Engineer: The target is an HTH gntR-type domain-containing protein: MVPTEGNTVPPRYRYEQIADDLAERIASGEFAPGSKLPSRRELIEHYGVTEPVIDRAMQILRIKGITETLPGVGVFVAE

The starting antibody Fv is: VH: EVQLQQSGAELVKPGASVKLSCKASGYTFTDYFMHWVKQRPGRGLEWIGRINPYPDKAKYNEKFKSKATLTVDKPSSTAYMQLSSLTSEDSAVYYCAREGDWIDVNFDYWGQGTTLTVSS VL: QAVVTQESALTTSPGETVTLTCRSSTGAVTTSNGANWVQEKPDHLFTGLIGGTSNRLPGVPARFSGSLIGNKAALTITGAQTEDEAIYFCALFYSNLWVFGGGTKLTVL

Modelled complex:
Amino acid sequence: MVPTEGNTVPPRYRYEQIADDLAERIASGEFAPGSKLPSRRELIEHYGVTEPVIDRAMQILRIKGITETLPGVGVFVAE
Amino acid sequence: EVQLQQSGAELVKPGASVKLSCKASGYTFTDYFMHWVKQRPGRGLEWIGRINPYPDKAKYNEKFKSKATLTVDKPSSTAYMQLSSLTSEDSAVYYCAREGDWIDVNFDYWGQGTTLTVSS
Amino acid sequence: QAVVTQESALTTSPGETVTLTCRSSTGAVTTSNGANWVQEKPDHLFTGLIGGTSNRLPGVPARFSGSLIGNKAALTITGAQTEDEAIYFCALFYSNLWVFGGGTKLTVL
């Protein structure tokens, strides 16, 4: 088991925590490469947050290349 | 408040190059794609390309691939478009526009435009 | 390359409903074309209205709606106002290329 503690870390915004959580869920294989991610509504419900918070978290994943958007088709885990 | 401030009008000679700028404020620059669009009178709008400022990686309309080069400067939150080998066909107003929606691509905020005149 | 066609001009009156259309030369417009609507006011003042065919951008008045009607994308203004006088562009996505229409000049008299 790898230790997770260390020095005090700065507070993180909720959207950053959600982006990190989704990135870990993707990395763990919960969502396979090339698979479709849950909808905006499903993510809002899962994390218990507002639409802008989900939008900001998912934009981070997209700009980092962790996800890819196909307009009109959906949002996918990058290959 | 999101703002995209573009550089001033340019008057250049055929064969030259020009570098247009788009300074972003009011949001985290590296979190959003930036698009460039050309407007000529009577010709509507033409999509030039977009850049991902996080890894500084661009995609282009094939028509503009040999004409335009998109870059960013992250410290100044500024996107650039260089246009090369200018001709009169490059005379236009050029806009930067931010892409905002991770699900449905949209052009939510636009710069005020930069007028480029290529004159012999 | 695909051509995107819009009405060149339309006239309406305050309080009326007007619909602008956006046609693709390649066939029926579908949600996969991710239709966008953008408003241009004098002097080169561009504002995004609709993305993803029907999704209103934040701050856009509820009287603006996007849809697919027949084989075209459509922007409907329900209860047009005098400040809605503008040029409206649509944009359609084709795999990796955005193509804009020629714009519709809307006059509100």

Analyst: Every structure and binding change here is a computational prediction, not a measurement.

Engineer: Numbering each chain sequentially, does heavy-chain T28Q/F33W reduce affinity for the target?

Analyst: Yes, predicted affinity falls sharply. In the starting design, our template, heavy-chain T28 hydrogen-bonds to target R56, and heavy-chain F33 rests against target R62 and I63. The candidate has no reliable bound structure. Tryptophan may be too bulky there, but neither substitution can be blamed individually.

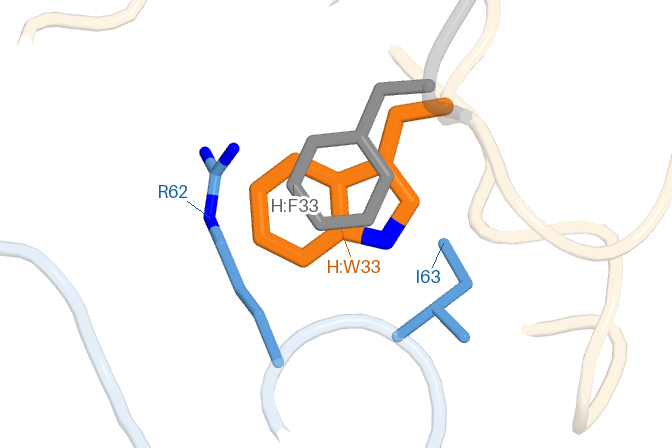
Heavy-chain F33W beside target R62 and I63, with the old side chain gray, the new one orange and target residues blue. The close-ups each come from a single predicted structure, whose polar contacts are dashed; the description keeps to bonds found in a majority of the models.

Engineer: How would light-chain S32G change the interaction?

Analyst: It likely wouldn't change predicted binding, so the template stays. This CDR-L1 serine only grazes target P71 and G72. Glycine does likewise and also brushes target V73, suggesting that the hydroxyl contributes little.

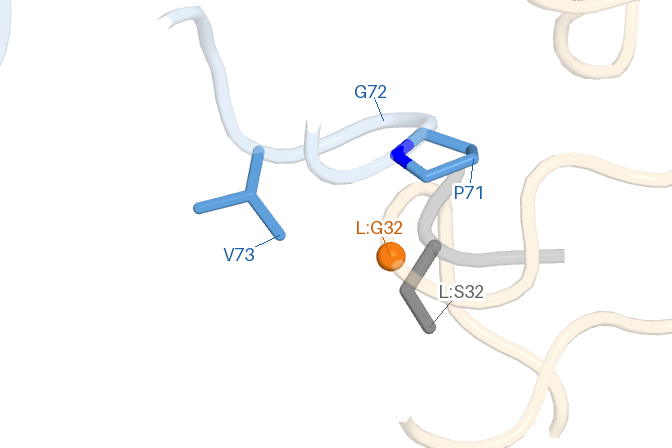
Light-chain S32G near target P71, G72 and V73.

Engineer: Is heavy-chain F33Y with light-chain S32L a stronger binder than the template, or a weaker one?

Analyst: A weaker one, by prediction. Tyrosine adds a hydroxyl to the ring lying against target R62 and I63, while leucine adds bulk near target P71 and G72. Either could disturb the fit, but the modelled complex is too uncertain to say which.

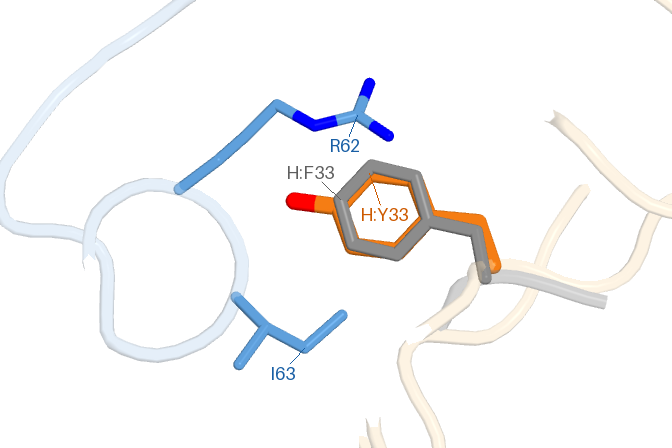
Heavy-chain F33Y beside target R62 and I63.

Engineer: Estimate whether heavy-chain E99Q improves, impairs or maintains binding.

Analyst: It is predicted to impair binding severely. Heavy-chain E99, in CDR-H3, forms a salt bridge with target R62. Glutamine has nearly the same shape without the charge, and the candidate finds no convincing placement. That suggests the charge pairing is an anchor.

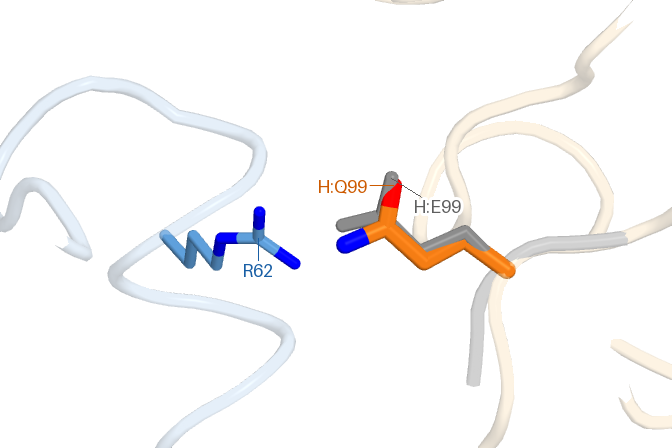
Heavy-chain E99Q with target R62, the variant overlaid on the earlier design's pose.

Engineer: Does heavy-chain D101S/V105H reduce affinity?

Analyst: No, computed affinity seems steady. Serine gives up the aspartate's salt bridge to target R40 and makes a backbone hydrogen bond to target R62. Histidine keeps valine's contact with target P71, reaches T69 and hydrogen-bonds to R62. Heavy-chain W102 also gains a backbone hydrogen bond to target Q59. Gains and losses may cancel, and neither substitution is kept.

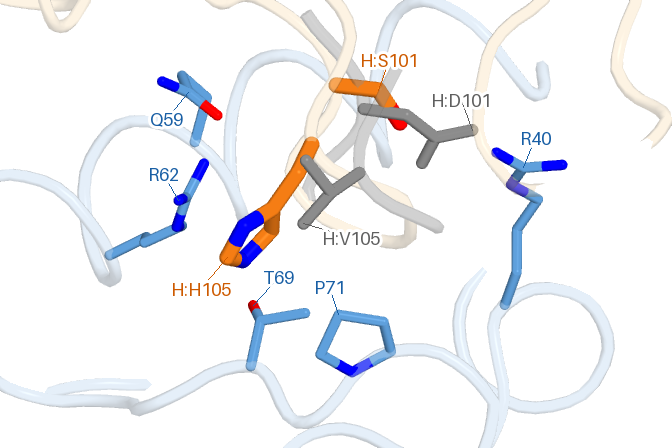
Heavy-chain D101S/V105H among target R40, Q59, R62, T69 and P71.

Engineer: What would heavy-chain F33V/N52V do to the interaction?

Analyst: It would weaken it greatly, according to the prediction. Both original residues lie against target I63, and heavy-chain N52, in CDR-H2, also hydrogen-bonds to that residue's backbone. Valine offers less surface than phenylalanine, and its side chain cannot make asparagine's hydrogen bond. Either loss could matter, but the substitutions come together and leave no dependable complex to inspect.

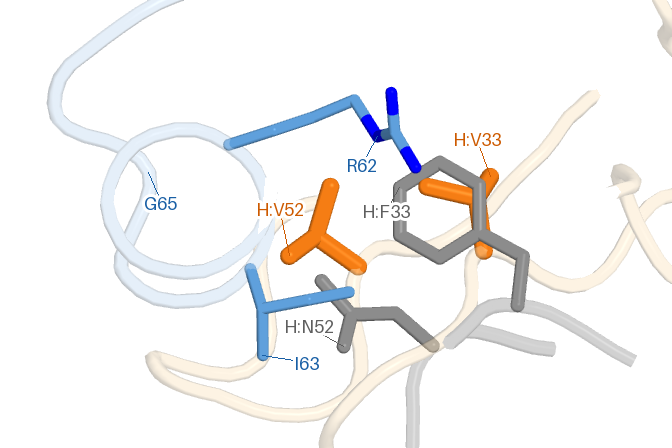
Heavy-chain F33V/N52V beside target R62, I63 and G65.

Engineer: Which better describes heavy-chain P55L, a stronger binder than the template or a weaker one?

Analyst: A much stronger one, as modelled, and this candidate becomes the template. The CDR-H2 proline just brushes target I63, while leucine lightly touches I63, K64 and G65. Such faint contacts don't explain so large a gain. Removing proline's backbone constraint might let the loop settle better.

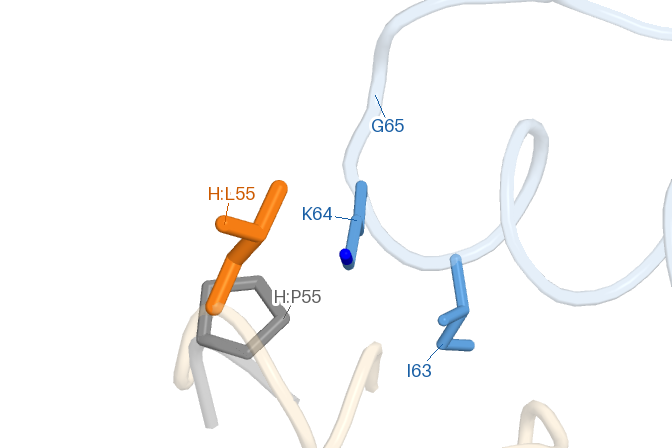
Heavy-chain P55L near target I63, K64 and G65.

Engineer: Would heavy-chain W102F improve, impair or maintain binding?

Analyst: It is predicted to improve it, so it joins heavy-chain P55L in the template. The CDR-H3 tryptophan lies against target R40, D55, M58 and V75, hydrogen-bonding to D55 and, through its backbone, to T69. Phenylalanine merely skims target D55. Its neighbours adjust: heavy-chain D101 trades its salt bridge with target R40 for contact with Q59, and heavy-chain D104 meets target P71 and hydrogen-bonds to the G72 backbone. The benefit may come from the smaller ring letting the whole loop sit differently.

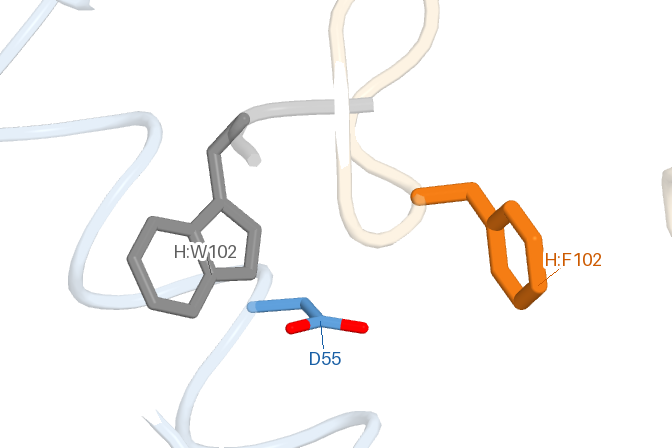
Heavy-chain W102F near target D55, the old binder overlaid on the new pose.

Engineer: Does heavy-chain N52S lower affinity?

Analyst: Yes, predicted affinity decreases. Serine preserves the hydrogen bond to the backbone of target I63 but loses asparagine's close fit against that residue. Elsewhere, heavy-chain Y32 gains a hydrogen bond to target R56, heavy-chain L55 settles against target K64, and heavy-chain K59 forms a salt bridge with target E68. These apparently fail to compensate, which suggests that asparagine's shape matters as well as its hydrogen bond.

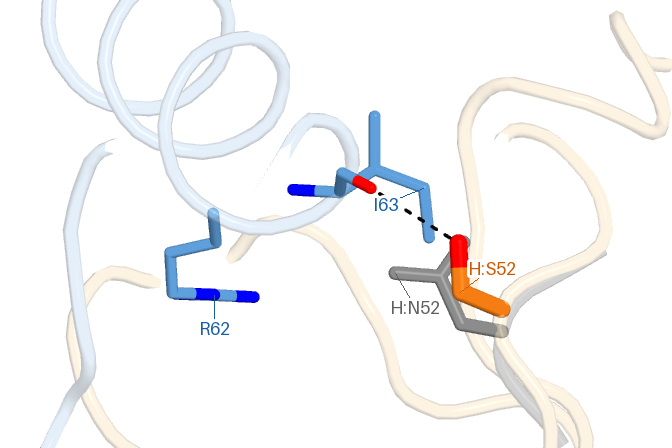
Heavy-chain N52S beside target R62 and I63.

Engineer: How would light-chain G34R change the interaction?

Analyst: It is expected to weaken it drastically. This CDR-L1 glycine sits just within reach of target P71 and G72. With arginine, no trustworthy arrangement of the complex emerges. A long, positively charged side chain may lack room there, or may be repelled by target R62.

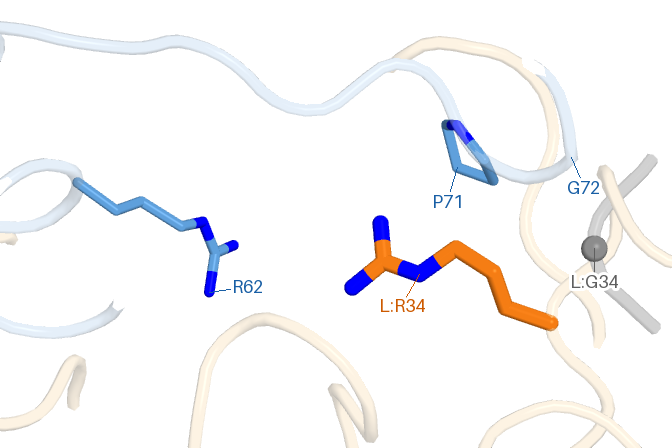
Light-chain G34R near target R62, P71 and G72.

Engineer: Is the heavy-chain D101H candidate stronger or weaker than the template?

Analyst: Weaker, by prediction. The template's aspartate rests against target Q59, whereas histidine only grazes D55, Q59 and R62. Heavy-chain D104 also loses its contact with target P71 and its hydrogen bond to the G72 backbone. Serine is tolerated here in an earlier paired substitution, so the trouble may be histidine's bulk shifting the loop more than the missing charge.

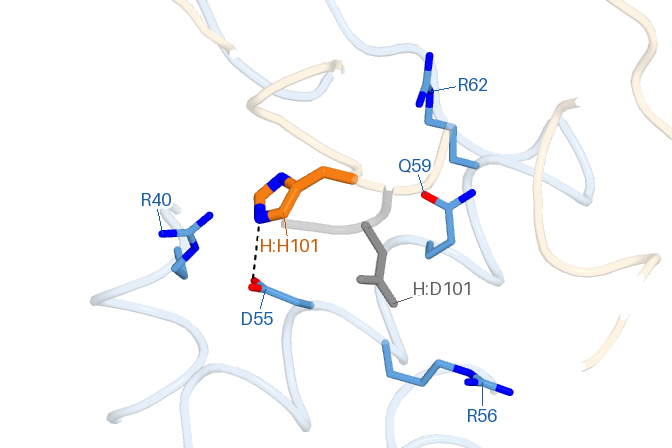
Heavy-chain D101H among target R40, D55, R56, Q59 and R62.

Engineer: Estimate the effect on binding of heavy-chain E99D with light-chain F93I.

Analyst: It likely impairs it, with a large computed loss. Aspartate keeps the charge that pairs with target R62 but is one carbon shorter, and isoleucine replaces the CDR-L3 ring lying on target P71. The candidate cannot be placed reliably. A salt bridge stretched too far would agree with the heavy-chain E99Q result, though the lost ring could also be responsible.

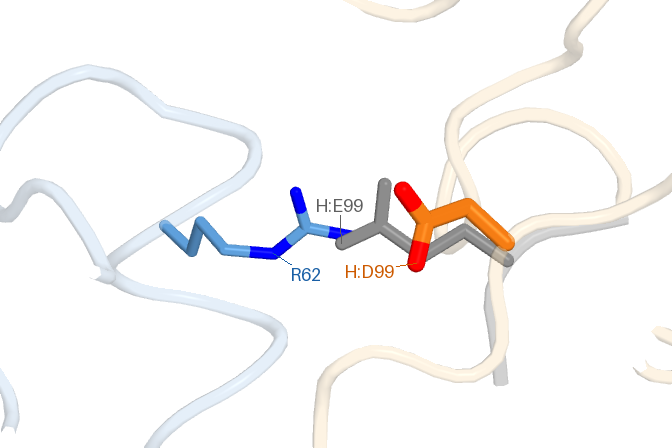
Heavy-chain E99D with target R62.

Engineer: Does heavy-chain F102L reduce affinity?

Analyst: No, predicted affinity holds steady, and the template keeps phenylalanine. That ring has only a glancing contact with target D55. Leucine makes a backbone hydrogen bond to target R62, and heavy-chain K59 gains a salt bridge with target E68. An aromatic ring seems dispensable here, at least in this template.

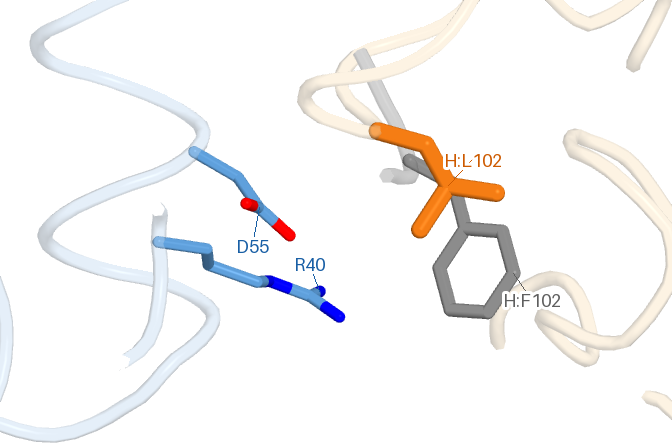
Heavy-chain F102L near target R40 and D55.

Engineer: What would light-chain T31A do to the interaction?

Analyst: It likely wouldn't change it, as modelled, so threonine stays. Both side chains only brush target P71 and G72. Like neighbouring light-chain S32, this residue appears to sit at the rim, where removing a hydroxyl costs little.

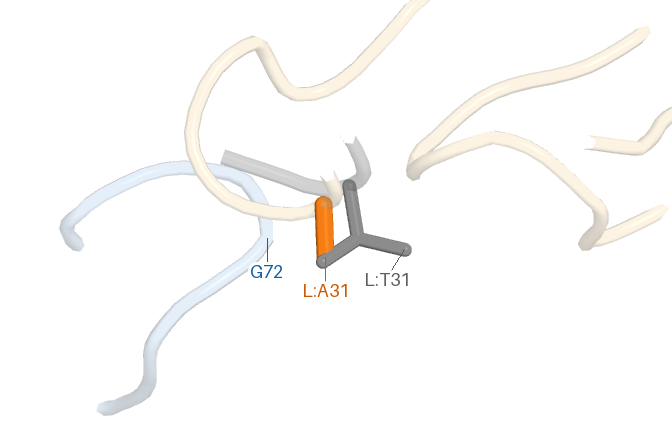
Light-chain T31A near target G72.

Engineer: Does heavy-chain V105L with light-chain F93Y make a stronger binder or a weaker one?

Analyst: A stronger one in the prediction, and both substitutions enter the template. Leucine keeps valine's contact with target P71 and extends to T69, while tyrosine lies on P71 as phenylalanine does. Heavy-chain F102 now nestles against target D55, M58 and Q59. In exchange, heavy-chain D101 leaves target Q59, and heavy-chain D104 lets go of target P71 and G72. Fuller packing along CDR-H3 may explain the gain, but neither substitution can take the credit alone.

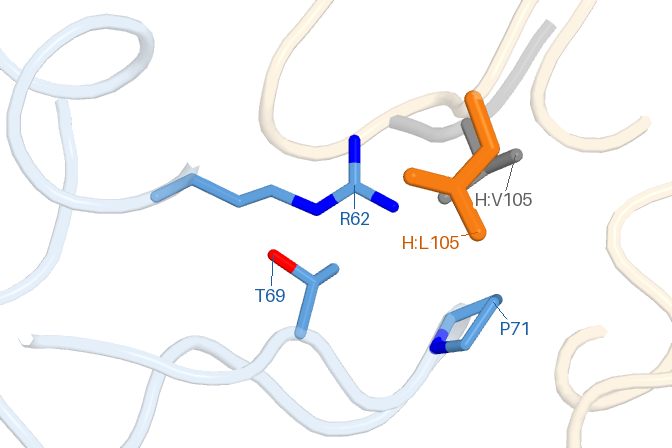
Heavy-chain V105L beside target R62, T69 and P71.

Engineer: Would heavy-chain Y54D/F102Y improve, impair or maintain binding?

Analyst: It is expected to maintain it, and neither substitution is adopted. Heavy-chain Y54 lies against target I63 and K64, while aspartate retains only I63. At heavy-chain position 102, tyrosine preserves the contacts with target D55, M58, Q59 and V75 and the backbone hydrogen bond to T69, but loses the one to Q59. Both positions may be tolerant, or their effects may offset each other.

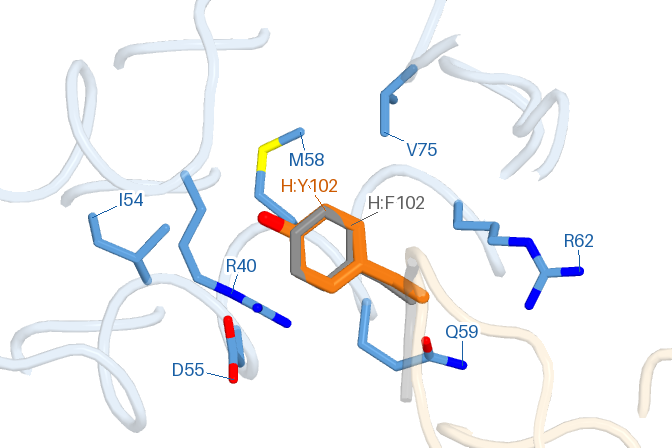
Heavy-chain F102Y among target R40, I54, D55, M58, Q59, R62 and V75.

Engineer: Which design is best overall?

Analyst: The one carrying heavy-chain P55L/W102F/V105L and light-chain F93Y. It is predicted to bind far better than the starting design, and its interface is modelled with confidence. Its sequence is: VH: EVQLQQSGAELVKPGASVKLSCKASGYTFTDYFMHWVKQRPGRGLEWIGRINPYLDKAKYNEKFKSKATLTVDKPSSTAYMQLSSLTSEDSAVYYCAREGDFIDLNFDYWGQGTTLTVSS VL: QAVVTQESALTTSPGETVTLTCRSSTGAVTTSNGANWVQEKPDHLFTGLIGGTSNRLPGVPARFSGSLIGNKAALTITGAQTEDEAIYFCALYYSNLWVFGGGTKLTVL

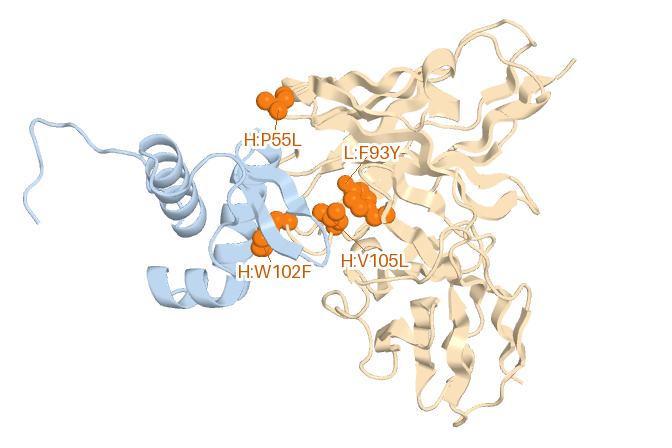
The whole final complex, with the target pale blue, the binder pale orange and side chains that differ from the start as orange spheres.

Engineer: What does this target want from a binder?

Analyst: The predictions favor a firm hold on target R62 and I63. That means glutamate at heavy-chain 99 for the salt bridge, phenylalanine at heavy-chain 33 against both residues, and asparagine at heavy-chain 52 for its fit and its hydrogen bond to the target backbone. Nearby, at heavy-chain 55, leucine is strongly preferred to proline. In the final complex, heavy-chain D31 and D101 also pair with target R56 and R40, though the first pairing is untested and the second comes and goes.

They also favor moderately large, mostly nonpolar side chains on the adjoining surface. Phenylalanine at heavy-chain 102 suits the patch around target M58 and V75 better than tryptophan, with leucine and tyrosine apparently tolerated. Leucine at heavy-chain 105 and tyrosine at light-chain 93 together cover target T69 and P71.

Trimming light-chain T31 or S32 makes little predicted difference. The changes to avoid are neutralizing heavy-chain E99, shrinking heavy-chain N52, and placing histidine at heavy-chain 101 or arginine at light-chain 34. Replacing heavy-chain F33 or shortening heavy-chain E99 also looks risky, although that evidence comes only from paired substitutions.